Client: The target is a bacterial arsenical resistance operon repressor: MEQFAQIFKSLSDPIRLRIVMLLQNEGELCVCDLMAVLGLPQSTVSRHLAYLKRNGWVSDRRQGIWMKYRVSSDCSPLCTDLMKSLLRHAAESHEAERDRSSLESFLKAKSRPCQ

The starting design is a 74-residue minibinder: SNPYSEEELLAIGDDILENLEHQLRELAPEELPEAVAQIIRRMEEDEDDDDEENLEIAVAGLKVAKEAIERRNQ

Predicted structure:
Amino acid sequence: MEQFAQIFKSLSDPIRLRIVMLLQNEGELCVCDLMAVLGLPQSTVSRHLAYLKRNGWVSDRRQGIWMKYRVSSDCSPLCTDLMKSLLRHAAESHEAERDRSSLESFLKAKSRPCQ
Amino acid sequence: SNPYSEEELLAIGDDILENLEHQLRELAPEELPEAVAQIIRRMEEDEDDDDEENLEIAVAGLKVAKEAIERRNQ
Repeated sequence: MEQFAQIFKSLSDPIRLRIVMLLQNEGELCVCDLMAVLGLPQSTVSRHLAYLKRNGWVSDRRQGIWMKYRVSSDCSPLCTDLMKSLLRHAAESHEAERDRSSLESFLKAKSRPCQ
Repeated sequence: SNPYSEEELLAIGDDILENLEHQLRELAPEELPEAVAQIIRRMEEDEDDDDEENLEIAVAGLKVAKEAIERRNQ
């Protein structure tokens, strides 16, 4: 039961919910992309990403001096079902629409990877 | 109470520091403990997130990672 409780606890924060939805929609993002959309310091984004990674929601890979993140391909069946439910119920919220629009605009204006 | 082992806290701290690599890679190994301490202070001053438990875990992880760096420097 503890492992299931941790999966739900991972999503019981608005910042982590936004991170997971952004990654699922775009596929893979750098920490600086998340910083720009969320309007948060790198240290804040990094600790939420570490928590999500520790609990199996995201995986990372190094690209140069930067880390790229995606929703984990090893996400358990529970994580997969929760992601589907989250996308169905929250993707049309004003917050989710604002995040999607902000990311799209940021990526269009971006001429090179994270600085 | 903290549910994480020292090994898990180290992994958390290391993951956070990897995201900060662009700031840290040009520092000498003896400079890293002070840089991590500054990151911890900024993190403790951050009031734009209400997840205090996650913040405490992150700070604990960074402290363990800082101690690991200090041991390697000896």

Where do they meet?

Consultant: Mainly along the target helix running from Gln42 to Arg54. The binder's first helix lies against it, all three binder helices touch the target's Arg47, and an acidic binder loop reaches the target's Arg16, Thr44 and His48. All structures and binding effects here are computed, not measured.

Client: The first step is D50P/D51N/L55K. The binder's Asp50 and Asp51 sit near target Asp13, Asp51 forms a salt bridge with target Arg16, and binder Leu55 rests on target Arg47. What happens?

Consultant: Predicted affinity decreases sharply, and the start remains the working design. The variant cannot be placed reliably on the target. Losing the salt bridge or constraining the loop with proline could contribute, but this step cannot separate the causes.

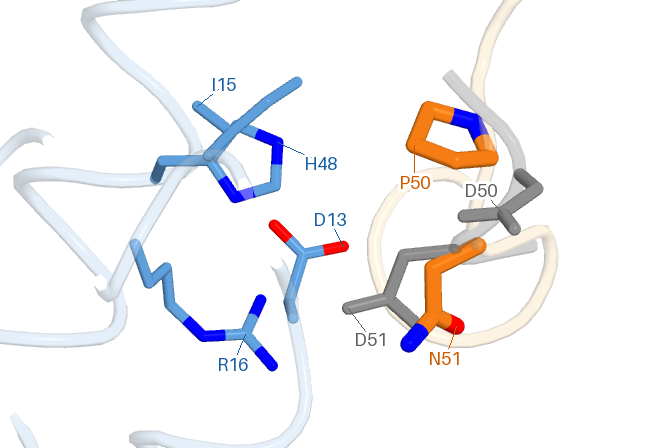
D51N and D50P overlaid on the earlier pose near target Asp13 and Arg16, with old side chains gray, new ones orange and target residues blue. In every panel, a dashed line is a polar contact in that particular model; some don't hold up in repeat predictions, and the text doesn't count them.

Client: What about L20Y? Leu20, in the binder's first helix, lies against the target's Gln42.

Consultant: This ranks far higher and becomes the working design. Tyr20 keeps that contact and hydrogen-bonds to the backbone of target Ser43, so it probably pays to combine a packing ring with a polar tip. Elsewhere, binder Tyr4 engages target Arg54, while binder Asn54 loses its hydrogen bond to target Arg47.

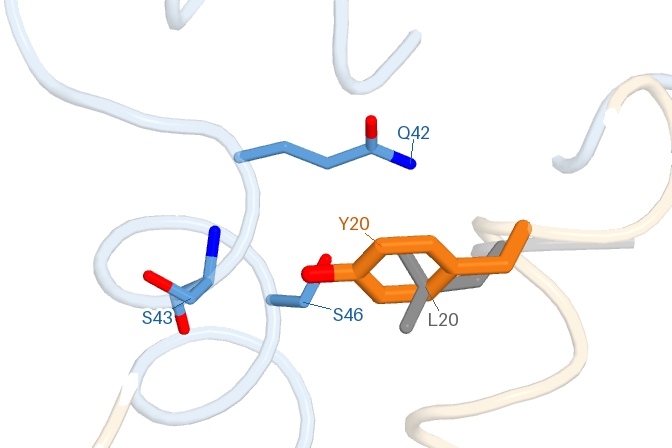
L20Y beside the target's Gln42, Ser43 and Ser46.

Client: Next is I16F/D51W/N54Y. Binder Ile16 touches target Ser46 and Arg47, Asp51 pairs with target Arg16, and Asn54 now contacts target Tyr51 and Arg54.

Consultant: The combination is predicted to be strongly deleterious. No dependable binding geometry emerges, so the new contacts are unknown. Three aromatic replacements may crowd the interface while removing polar interactions.

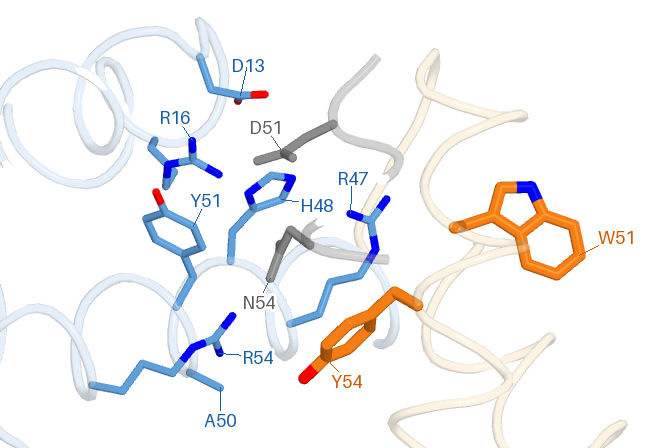
N54Y and D51W overlaid on the earlier pose near target Arg16, Tyr51 and Arg54.

Client: And M43E? Met43, in the binder's second helix, packs against target Ser43 and Arg47.

Consultant: It is expected to reduce affinity greatly. Glu43 still touches Ser43 and even forms a salt bridge with Arg47. A plausible reading is that this pairing cannot repay the cost of losing nonpolar packing and stripping water from a carboxylate.

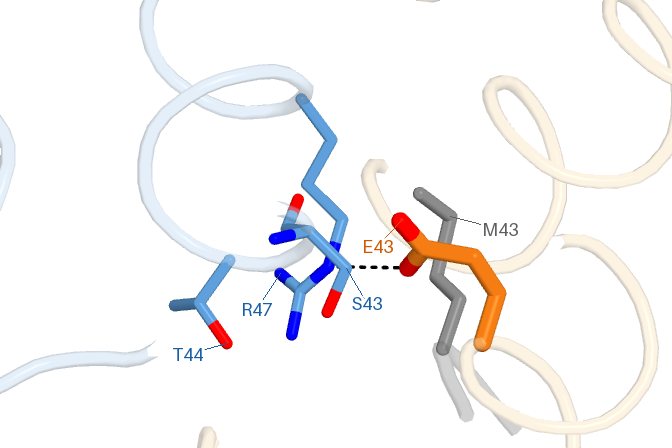
M43E with the target's Ser43, Thr44 and Arg47.

Client: How does I16F/N19F/E47D fare? Binder Ile16 sits on target Ser46 and Arg47. Binder Asn19 touches target Val31 and hydrogen-bonds to target Tyr69, while binder Glu47 has no steady partner.

Consultant: It ranks far lower. Both phenylalanines reach target Ala50, and Phe19 also meets target Ser46 and Leu49, but the hydrogen bond to Tyr69 disappears. The added bulk may shift the first helix, although no single mutation can be blamed from this step.

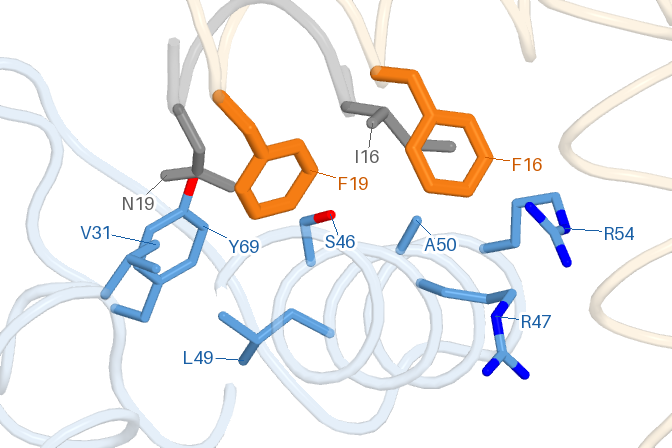
N19F and I16F among target Val31, Ser46, Ala50 and Tyr69.

Client: Take I57E, in the binder's third helix. Ile57 only grazes the target's Arg54.

Consultant: The mutation is predicted to be neutral and is not carried forward from this step. Glu57 forms a salt bridge with Arg54, but binder Tyr4 and Asn54 each lose an interaction with that arginine, so the changes may cancel.

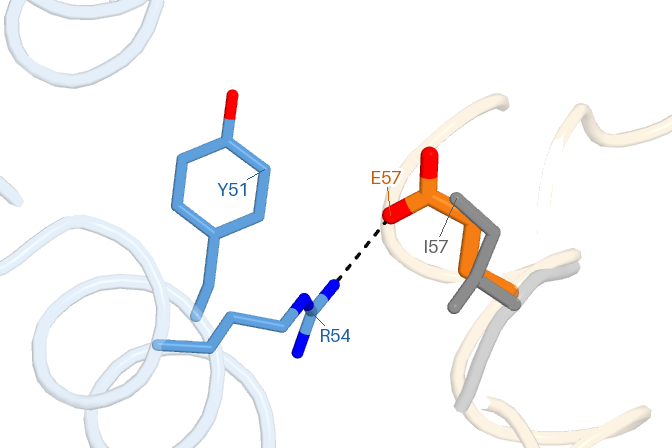
I57E near the target's Tyr51 and Arg54.

Client: What of D46I/D51L/N54L? Binder Asp46 bonds with target Thr44 and Arg47, Asp51 with target Arg16, and Asn54 with target Arg54.

Consultant: This is predicted to destabilize the complex severely, leaving the binder's placement uncertain. Nonpolar side chains cannot supply those salt bridges and hydrogen bonds, which likely matters on such a basic surface.

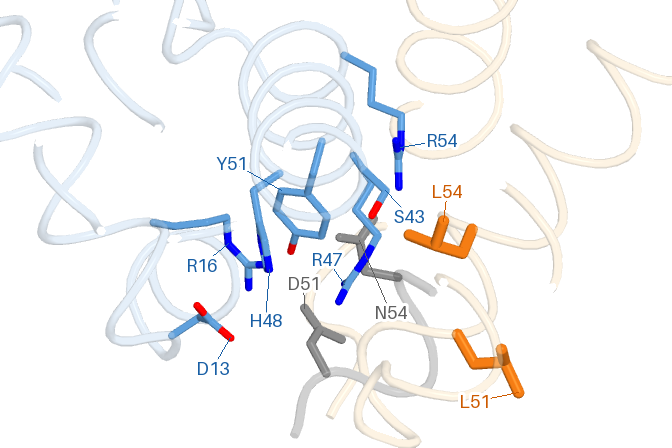
N54L and D51L overlaid on the earlier pose near target Arg16, Arg47 and Arg54.

Client: Suppose L55K comes alone, replacing the third-helix leucine that leans on target Arg47?

Consultant: Predicted affinity is essentially unchanged, and the working design stays as it is. Lys55 still lies against Arg47, presumably using its hydrocarbon stem as leucine does. That points toward the loop mutations as the trouble in the first step.

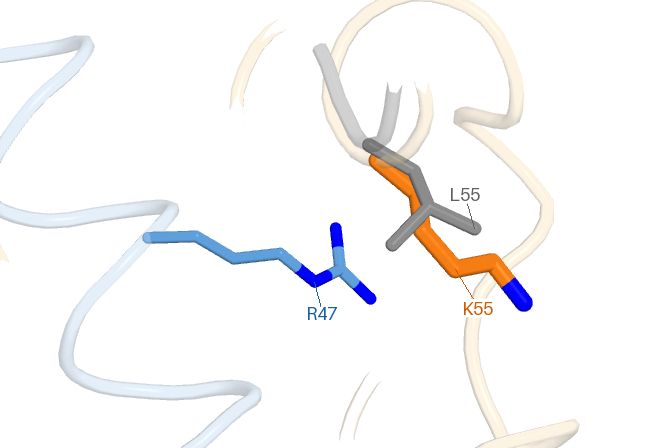
L55K next to the target's Arg47.

Client: Then Y20Q/R25W/D51K. Binder Tyr20 contacts target Gln42 and Ser43, Arg25 touches target Ile65, and Asp51 pairs with target Arg16.

Consultant: The variant ranks much lower, with no trustworthy model of the complex. It removes the Tyr20 ring and puts a positive charge where it would face Arg16. Either could hurt, and the tryptophan's share is unknown.

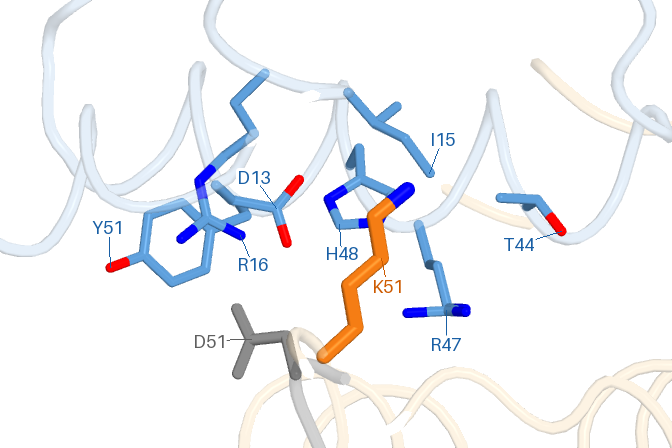
D51K overlaid on the earlier pose near target Asp13, Arg16 and His48.

Client: What does D48N do? Asp48, in the binder's loop, only brushes target Ile15, Leu40, Pro41 and Thr44.

Consultant: It ranks about level and is not kept. Asn48 makes no lasting contact, which suggests that this particular loop charge contributes little.

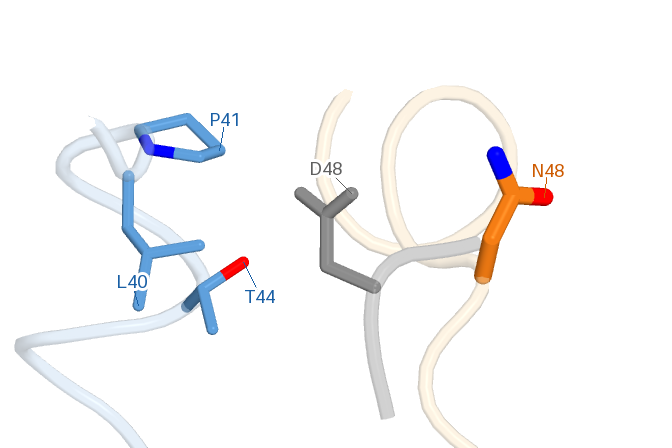
D48N near the target's Leu40, Pro41 and Thr44.

Client: And I12Y? Ile12, in the binder's first helix, rests against target Arg54.

Consultant: No real change in affinity is expected, so isoleucine stays. Tyr12 adds contacts with target Ala50 and Tyr51, but binder Tyr4 and Asn54 lose their hydrogen bonds to Arg54. The ring seems to trade one set of interactions for another.

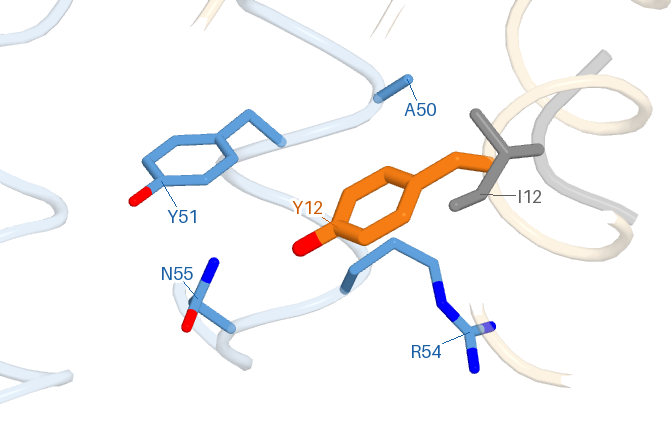
I12Y with the target's Ala50, Tyr51 and Arg54.

Client: How about I16S, where the binder's isoleucine meets target Ser46 and Arg47?

Consultant: Predicted affinity decreases steeply. Ser16 gives up both contacts and only just reaches target Ala50. Serine is probably too small and polar to cover this part of the target helix.

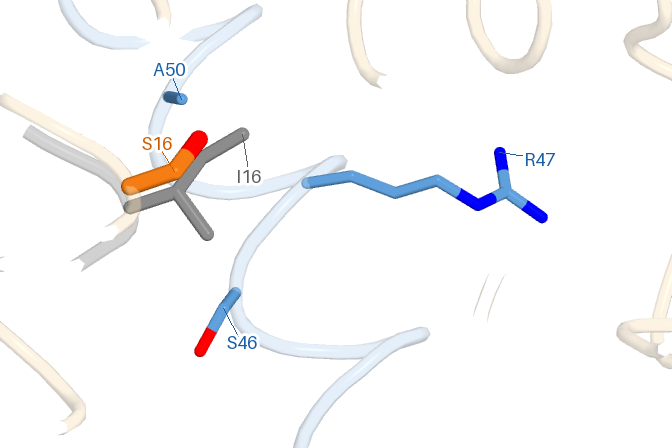
I16S beside the target's Ser46, Arg47 and Ala50.

Client: Next, Y20S. The binder's tyrosine lies on target Gln42 and bonds to the backbone of target Ser43.

Consultant: A large decrease in affinity is predicted. Ser20 hydrogen-bonds to Gln42, but the packing and backbone bond are gone, as is binder Gln23's bond to Gln42. A hydroxyl apparently needs the ring's reach and surface here.

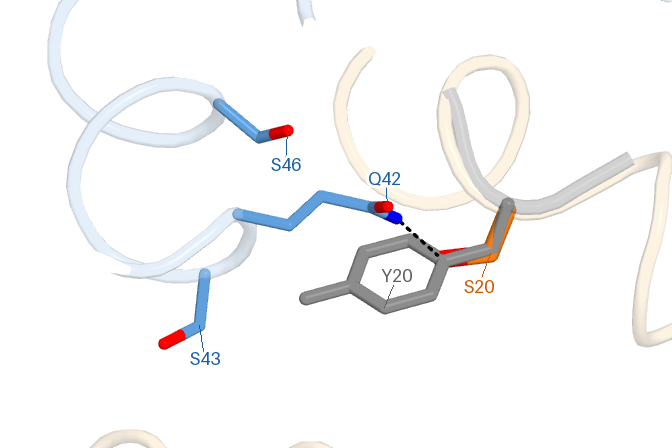
Y20S with the target's Gln42, Ser43 and Ser46.

Client: And Y20D, replacing the same tyrosine against target Gln42 and Ser43?

Consultant: That is predicted to be strongly deleterious too. Binder Asp20 bonds to Gln42 much as serine does, with the same losses there. Both results suggest that a short polar side chain cannot stand in for tyrosine.

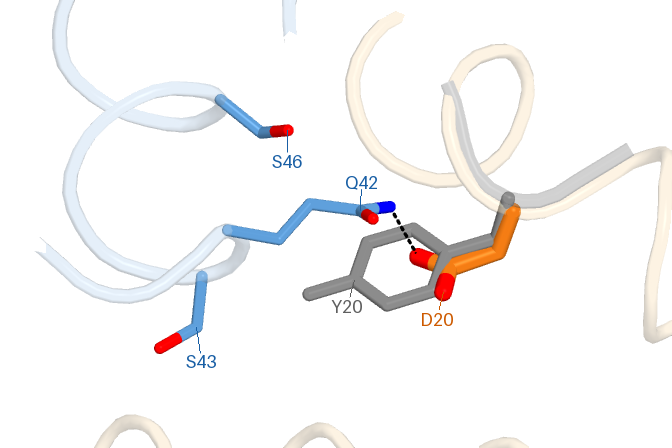
Y20D with the target's Gln42, Ser43 and Ser46.

Client: What about I16F by itself, at the binder's contact with target Ser46 and Arg47?

Consultant: It ranks far below the working design. Phe16 touches the same residues, so its contacts alone do not explain this. Binder Met43 does lose its packing against Arg47, hinting that the ring disturbs its neighbours. Taken with I16S, this suggests a space sized for isoleucine.

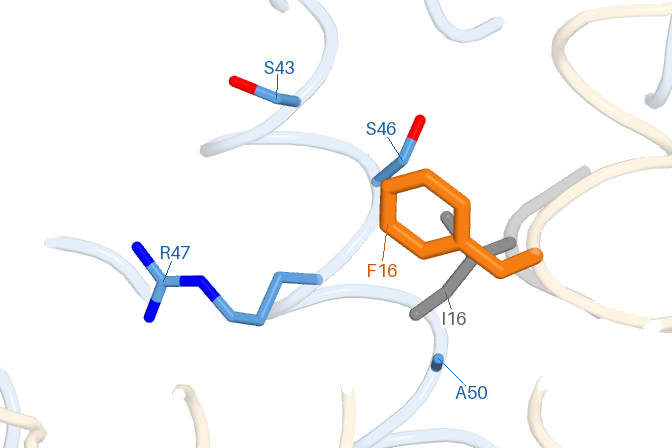
I16F among the target's Ser43, Ser46, Arg47 and Ala50.

Client: Consider D15F/D51L/L55H. Binder Asp15 forms a salt bridge with target Lys53, close to target Asp60. Binder Asp51 pairs with target Arg16, and Leu55 touches target Arg47.

Consultant: These mutations are expected to reduce affinity substantially, and no convincing bound arrangement is found. Removing the acidic partners of both Lys53 and Arg16 is a likely cause, though the individual effects are unresolved.

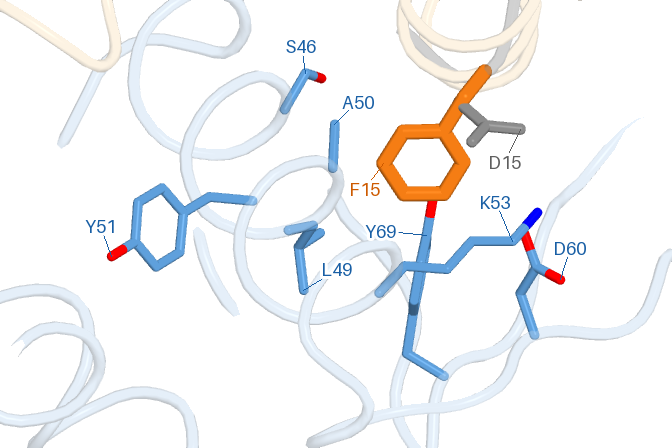
D15F overlaid on the earlier pose near target Lys53, Asp60 and Tyr69.

Client: What happens with N54T? In the binder's third helix, Asn54 touches target Tyr51 and hydrogen-bonds to target Arg54.

Consultant: The predicted effect is neutral, and asparagine is retained. Thr54 keeps the Tyr51 contact and bonds to target Arg47 instead. A small polar residue here seems able to serve either arginine.

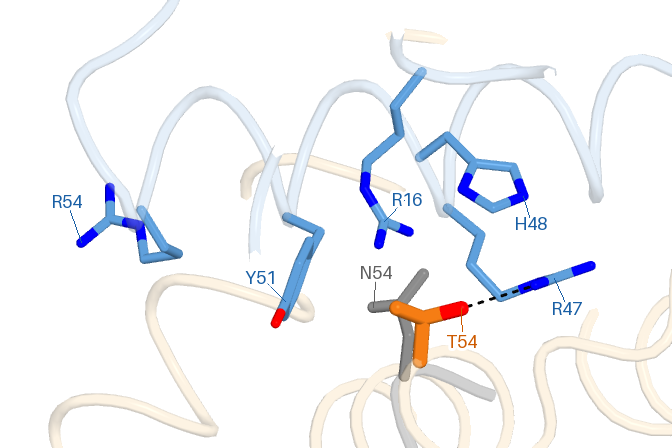
N54T among the target's Arg47, Tyr51 and Arg54.

Client: And M43I/L55K/I57E? Binder Met43 packs against target Ser43 and Arg47, Leu55 also touches that arginine, and Ile57 skims target Arg54.

Consultant: Predicted affinity increases, and all three mutations enter the working design. Ile43 preserves methionine's contacts, Lys55 lies against Arg47 despite their like charges, and Glu57 forms a salt bridge with Arg54. Since L55K and I57E are each neutral alone, the more rigid isoleucine may be helping. However, M43I never appears alone, so the gain could depend on the combination.

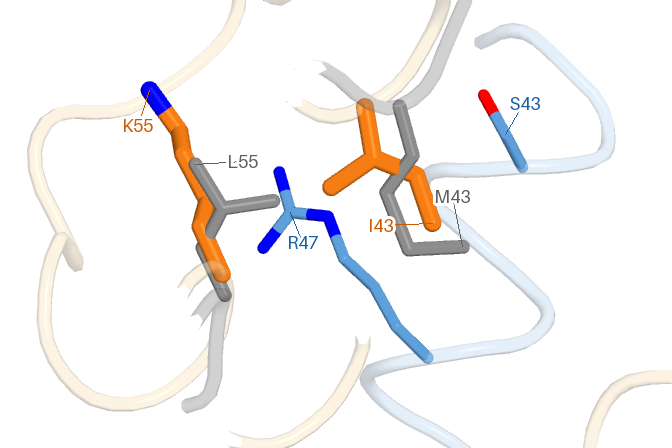
M43I and L55K beside the target's Ser43 and Arg47.

Client: Which design ranks highest overall?

Consultant: The one carrying L20Y/M43I/L55K/I57E, which ranks far above the start and has a confidently predicted interface: SNPYSEEELLAIGDDILENYEHQLRELAPEELPEAVAQIIRRIEEDEDDDDEENKEEAVAGLKVAKEAIERRNQ

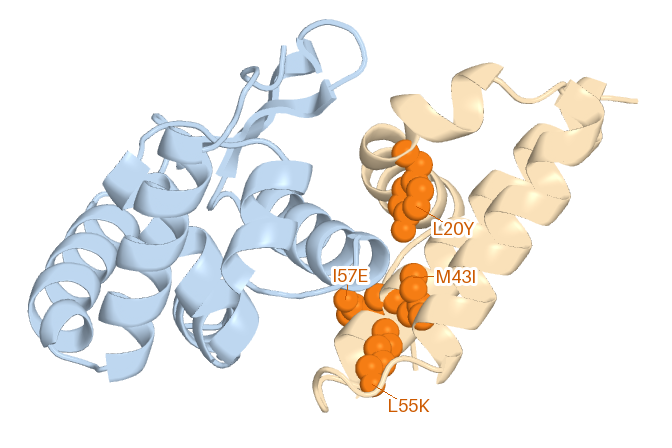
The whole final complex, with the target pale blue, the binder pale orange and side chains that differ from the start as orange spheres.

Client: So what does this target want from a binder?

Consultant: The predictions favor closely fitted packing along the target helix from Gln42 to Arg47. On the binder, that means tyrosine at position 20 to reach the backbone of target Ser43, a medium-sized aliphatic residue such as isoleucine at 16, and a nonpolar residue at 43.

Around that core, they favor keeping polar partners: binder Asn19 for target Tyr69, and binder Asp15, Asp46 and Asp51 for target Lys53, Arg47 and Arg16, respectively. This evidence is less direct. Every variant that replaces Asp51 ranks far lower, for example, but each carries other mutations too. Binder positions 12, 48, 54, 55 and 57 each tolerate the single substitution tried.

The predictions argue against short polar residues at binder position 20, much smaller or larger ones at 16, glutamate at 43, and replacing several polar contacts with hydrophobic groups at once. An extra contact or salt bridge is not enough to raise predicted affinity, so weigh each against the interactions it displaces.